Interviewer: The target is a bacterial DUF2442 domain-containing protein, possibly just one domain: MLQITRVDIVDGQTLDIELSNGHLILFDTRHLPKTNHSYDVLRDLEVLPRPGTDGQNIFWRDGPRIALEEILQWLSIQQ

The starting binder is a nanobody, numbered sequentially along its chain: QVQLQESGGGLVQAGGSLRLSCAASGRTLDTYDVGWFRQAPGKEREFVATIFGRGGGTYYTDSVKGRFTISRDNAKNTVYLQMNSLKPDDTAVYYCAAVRALPGGILLVGAFKYWGQGTQVTVSS

Computed backbone of the complex, before any changes:
Amino acid sequence: MLQITRVDIVDGQTLDIELSNGHLILFDTRHLPKTNHSYDVLRDLEVLPRPGTDGQNIFWRDGPRIALEEILQWLSIQQ
Amino acid sequence: QVQLQESGGGLVQAGGSLRLSCAASGRTLDTYDVGWFRQAPGKEREFVATIFGRGGGTYYTDSVKGRFTISRDNAKNTVYLQMNSLKPDDTAVYYCAAVRALPGGILLVGAFKYWGQGTQVTVSS
């Protein structure tokens, strides 16, 4: 089963997400589409400094939660 | 489709600097994520840095952070990798790569589609 093994914020704006199969996903949080509600709170990273993970979600203390399934769905539209 | 050509490689002493260029033809790079990779002899190609398409966010691997800077010049349709404080371990063939940027700035590092032919960087001690 594919899982998130590590998540970090780099340079205050890029999520660095490592998966159990060795894939690296980078997320430039400053340019998230406004039509995707799962990303709304990430546009204000001043209050969300260190994410955590339980393997299936990325979450912030007192903040949002993004499922790995949402991340993978988003990647599936990449050419 | 986009065609990429690296330049700027060469021989440099440890502590020195080089600037690599990745010039594109066929399409403008301003809507592409562009990355640099490197491959030392006998090793797998490794990711070095990327600049996101529509916004200019950057990311660097730990081994180069603070020493390398990626930048974009849309007027010249070129992405640069400024490499400072070079070490012998930086010796490799450097490749630039591109993929069309997704809205919202998400990038799978394994999804780069277009690749240059590479430029050799050799750092002597």

Where do they meet?

Designer: Binder CDR3 pairs backbones with the target strand around L24 and L26 and reaches the helix bearing W74. CDR2 and framework F47 also cover target L26. Nothing here is measured in a lab: structures and outcomes alike come from computation.

Interviewer: Do the replacements G56→Y, G104→F and G110→N make this binder stickier?

Designer: Yes, it is predicted to be stickier, and this becomes the running best. The glycines offered little contact. Now Y56 rests on target H31, F104 on target L32, P33 and W74, and N110 meets target H23 and hydrogen-bonds to L24's backbone. Any of them could be responsible.

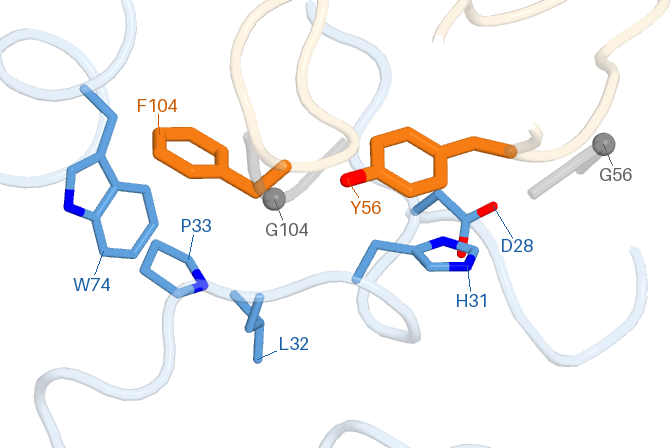
G104→F and G56→Y near target H31, L32, P33 and W74, with old side chains gray, new ones orange and target residues blue. The close-ups each come from a single predicted structure, whose polar contacts are dashed; the text goes by what most predictions agree on, which may be fewer bonds.

Interviewer: Does F52→R raise, lower or preserve binding?

Designer: It lowers predicted binding. In CDR2, F52 lies against target L26 and D28, whereas arginine only grazes L26. A flexible, charged chain probably covers that leucine poorly.

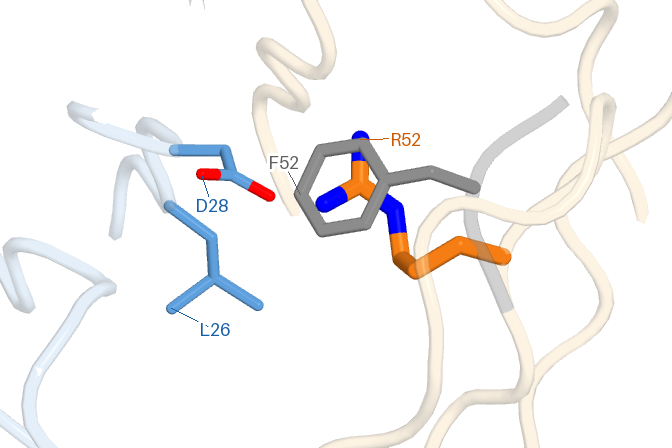
F52→R beside target L26 and D28.

Interviewer: Do D33→N, T50→E and L107→V improve or worsen binding?

Designer: They worsen it greatly in the model, which finds no reliable pose. Binder D33 in CDR1 and T50 in CDR2 only brush target Q78 and L26 respectively, while L107 pairs backbones with L26. A charge near that leucine could be costly, but the cause is unresolved.

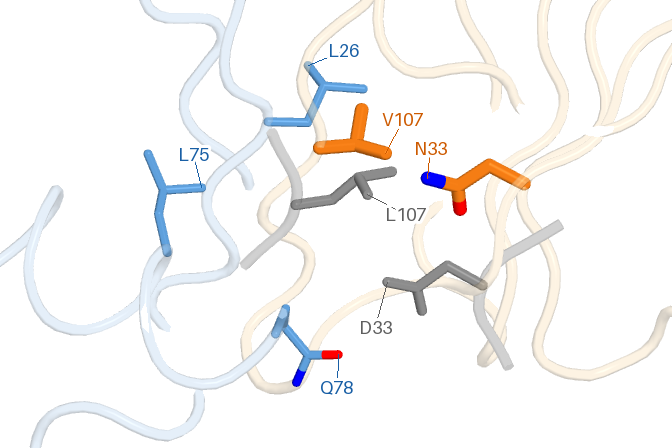
L107→V and D33→N with target L26, L75 and Q78.

Interviewer: If the running best acquires Y59→D, I106→V and A111→I, which way does binding move?

Designer: Sharply downward, most likely, with no trustworthy predicted complex. Binder A111 hardly contacts anything, but Y59 hydrogen-bonds to target D16, which aspartate might repel. I106 fits against target I25, F27 and L75, where valine would offer less hydrophobic surface.

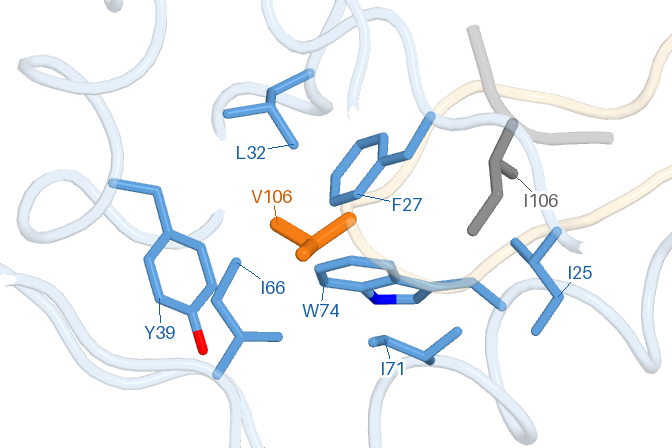
I106→V laid onto the earlier pose, near target I25, F27 and W74.

Interviewer: Is a design with L102→N, I106→Y and L108→F worth synthesizing for tighter binding?

Designer: No, it is predicted to bind far worse, without a dependable pose. All three original CDR3 side chains touch target L75. Larger rings may crowd that surface, though this design cannot separate the replacements.

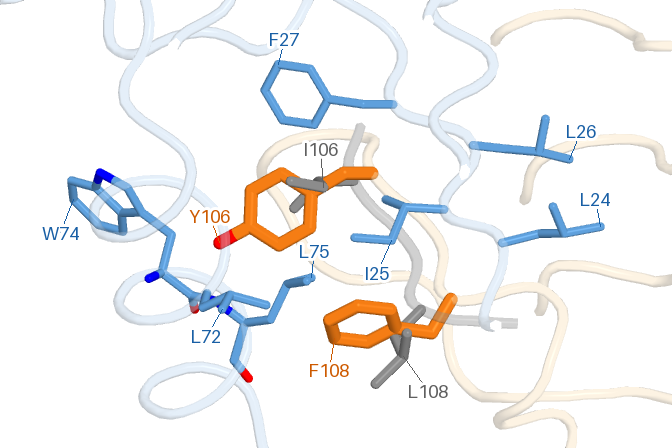
I106→Y and L108→F near target I25, F27, W74 and L75.

Interviewer: Do F104→E, G105→P and L107→I make it stickier?

Designer: No, far less sticky by prediction, and its placement is uncertain. Glutamate puts charge where F104 covers a hydrophobic patch. G105 makes backbone hydrogen bonds with target D28 and H31, and proline lacks an amide hydrogen to donate. Branching at 107 could also disturb the pairing with target L26.

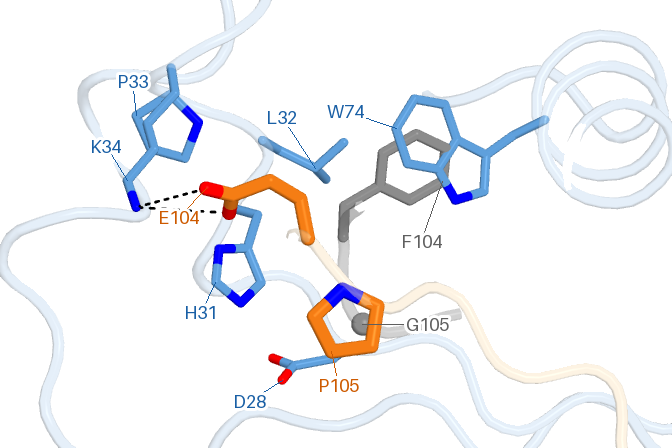
F104→E and G105→P near target D28, H31, L32, P33 and W74.

Interviewer: Does L102→N alone raise, lower or preserve binding?

Designer: It raises predicted binding, giving a new running best. Leucine leans on target L75, I77 and Q78. Asparagine keeps Q78 and hydrogen-bonds to target W74's backbone, while binder F104 picks up target I77. A polar group seems to suit this end of the helix, which points to I106→Y or L108→F in the earlier combination's loss.

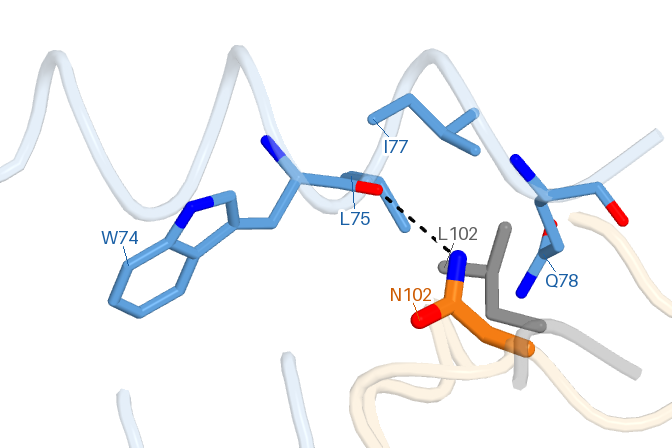
L102→N beside target W74, L75, I77 and Q78.

Interviewer: Does G57→R improve or worsen binding?

Designer: Neither; the prediction looks neutral, so glycine stays. It scarcely reaches the target, whereas arginine forms a salt bridge with target D28 and a hydrogen bond to Q13. Repulsion from nearby target R30 may cancel those gains.

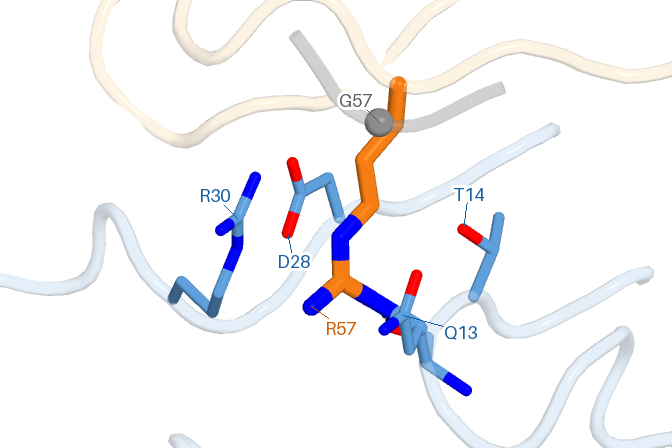
G57→R among target Q13, T14, D28 and R30.

Interviewer: Which way would G105→Q move binding?

Designer: Steeply downward, the model suggests, with no convincing pose. Glycine holds its backbone against target D28's. That approach may leave no room for a side chain, or need backbone angles that favor glycine.

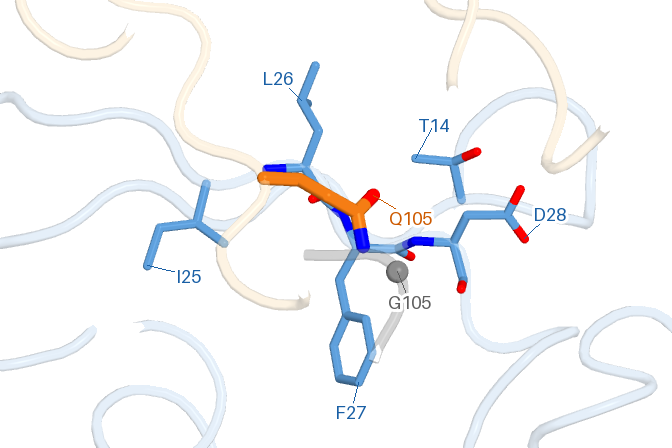
G105→Q laid onto the earlier pose, near target L26, F27 and D28.

Interviewer: Is G55→S with V99→I and L107→F worth synthesizing?

Designer: No, it is expected to bind worse. Serine adds hydrogen bonds to target D28 and H31, I99 loses valine's faint touch on target Q79, and F107 keeps leucine's contacts with target L26. Binder F47 leaves target L24, but other packing appears, so the contacts don't clearly explain the decline.

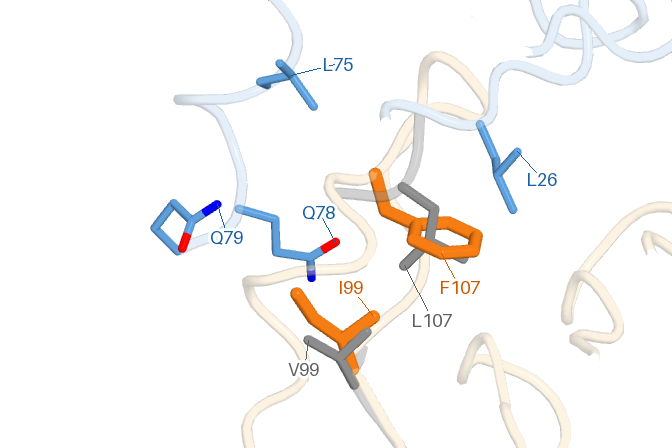
L107→F and V99→I with target L26, L75, Q78 and Q79.

Interviewer: Do R54→D, G57→D and Y59→V make it stickier?

Designer: No, much less sticky in the prediction. Positions 54 and 57 go from glancing contacts to placing negative charges near target D28, although D57 gains a salt bridge with target R30. Valine loses tyrosine's hydrogen bond to target D16. Repulsion and that lost bond are both plausible causes.

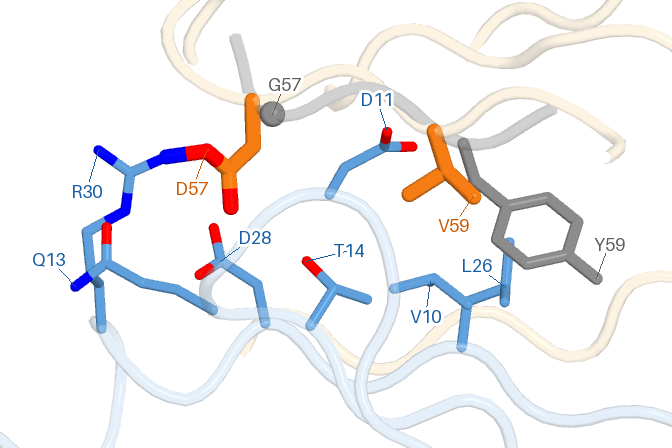
Y59→V and G57→D near target V10, T14, L26, D28 and R30.

Interviewer: Does V109→M raise, lower or preserve binding?

Designer: It lowers predicted binding considerably. Methionine keeps valine's backbone bond and packing on the target strand, but binder F47 loses target L24 and L26, and Y59 no longer packs against target D16. The longer chain may push its neighbors away.

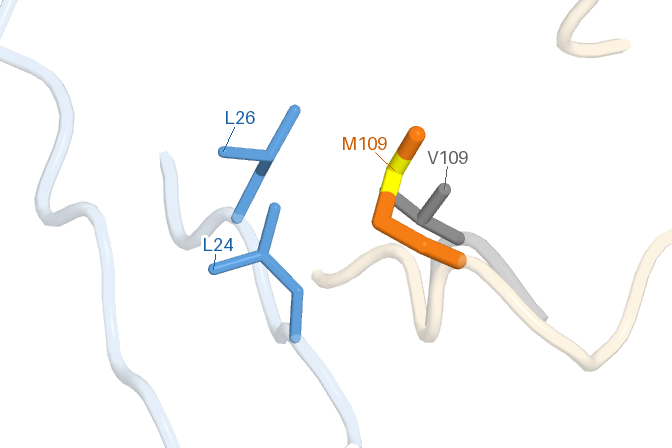
V109→M beside target L24 and L26.

Interviewer: Does F52→L improve or worsen binding?

Designer: It worsens computed binding greatly. Phenylalanine spans target T14, L26 and D28, while leucine just skims T14 and D28. Binder F47 again loses both target leucines. Since arginine also falls short, the flat ring seems to matter beyond hydrophobicity.

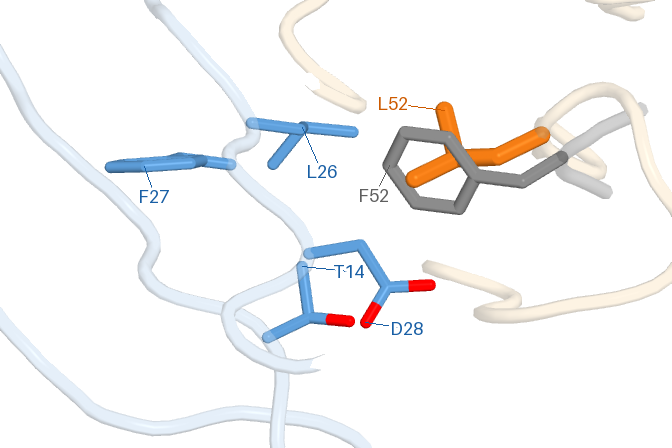
F52→L near target T14, L26 and D28.

Interviewer: Where would G55→A, P103→N and F104→L take binding?

Designer: Far downward, by prediction. Alanine gains packing on target H31, and position 103 stays peripheral. L104 keeps target P33 and W74 but trades L32 and I77 for Q78, and binder N102 loses its bond to target W74. Losing the ring or proline's rigidity might unsettle the loop.

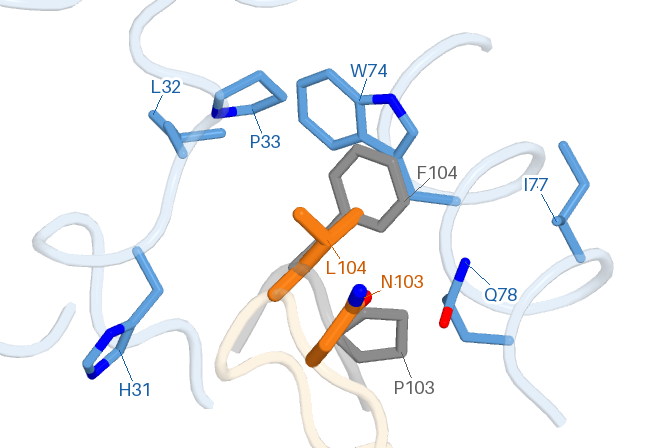
F104→L and P103→N near target H31, L32, P33, W74 and I77.

Interviewer: Is F104→G alone worth synthesizing?

Designer: No, it is predicted to bind worse. Restoring glycine gives up packing on target L32, P33, W74 and I77, which suggests phenylalanine contributes to the first design's gain.

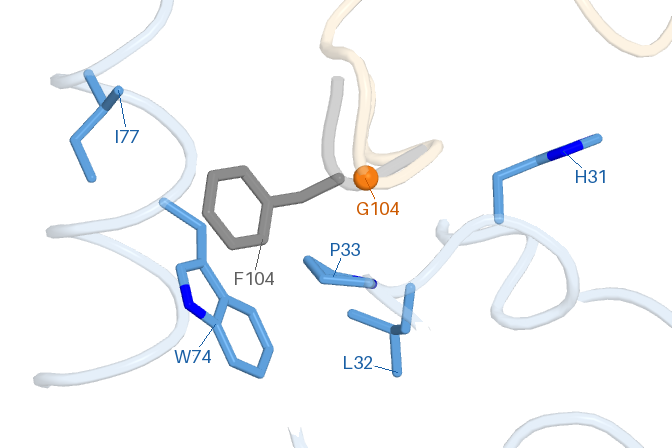
F104→G with target L32, P33, W74 and I77.

Interviewer: Do G57→R, N102→G and G105→S make it stickier?

Designer: No, it is modelled as far less sticky, with no credible pose. G57→R is neutral alone, so suspicion falls on removing the side chain that bonds to target W74 or adding one at 105, beside target D28.

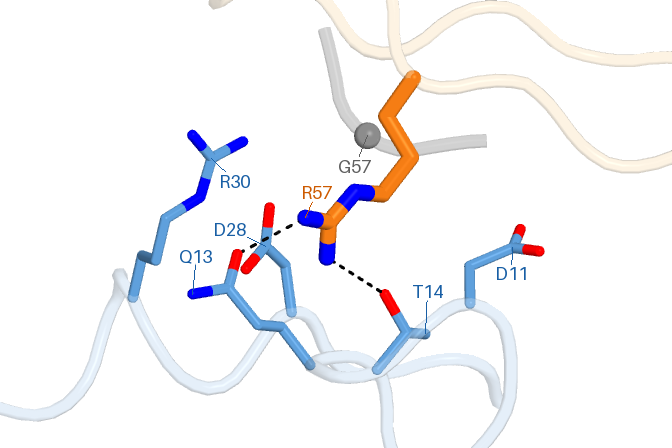
G57→R near target Q13, T14, D28 and R30.

Interviewer: Which design is best overall?

Designer: The one carrying G56→Y, L102→N, G104→F and G110→N, with a confidently modelled interface and far better predicted binding than the start: QVQLQESGGGLVQAGGSLRLSCAASGRTLDTYDVGWFRQAPGKEREFVATIFGRGYGTYYTDSVKGRFTISRDNAKNTVYLQMNSLKPDDTAVYYCAAVRANPFGILLVNAFKYWGQGTQVTVSS

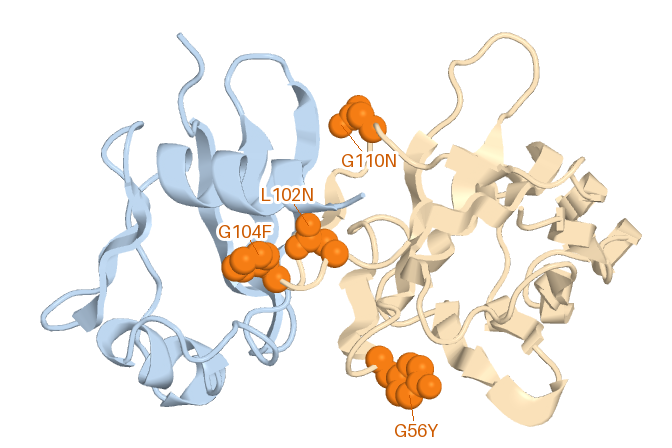
The final complex, with target pale blue, binder pale orange and changed side chains as orange spheres.

Interviewer: What does this target want from a binder?

Designer: The predictions favor CDR3 backbone pairing with target L24, L26 and D28, through compact V109, L107 and glycine at 105. They favor rings at binder 52, over target L26, and 104, over target P33 and W74, plus asparagine at 102 to bond to the helix backbone.

The best design also keeps F47 on the target leucines, Y59 bonded to target D16, and aliphatic I106 and L108 against target L75. Y56 and N110 come along, though their separate contributions are unknown.

The predictions argue against side chains at 105, extra length at 109 and removing either ring. Acidic residues near target D16 or D28 and bulky rings at 106 or 108 look risky too, but that evidence comes only from combined replacements.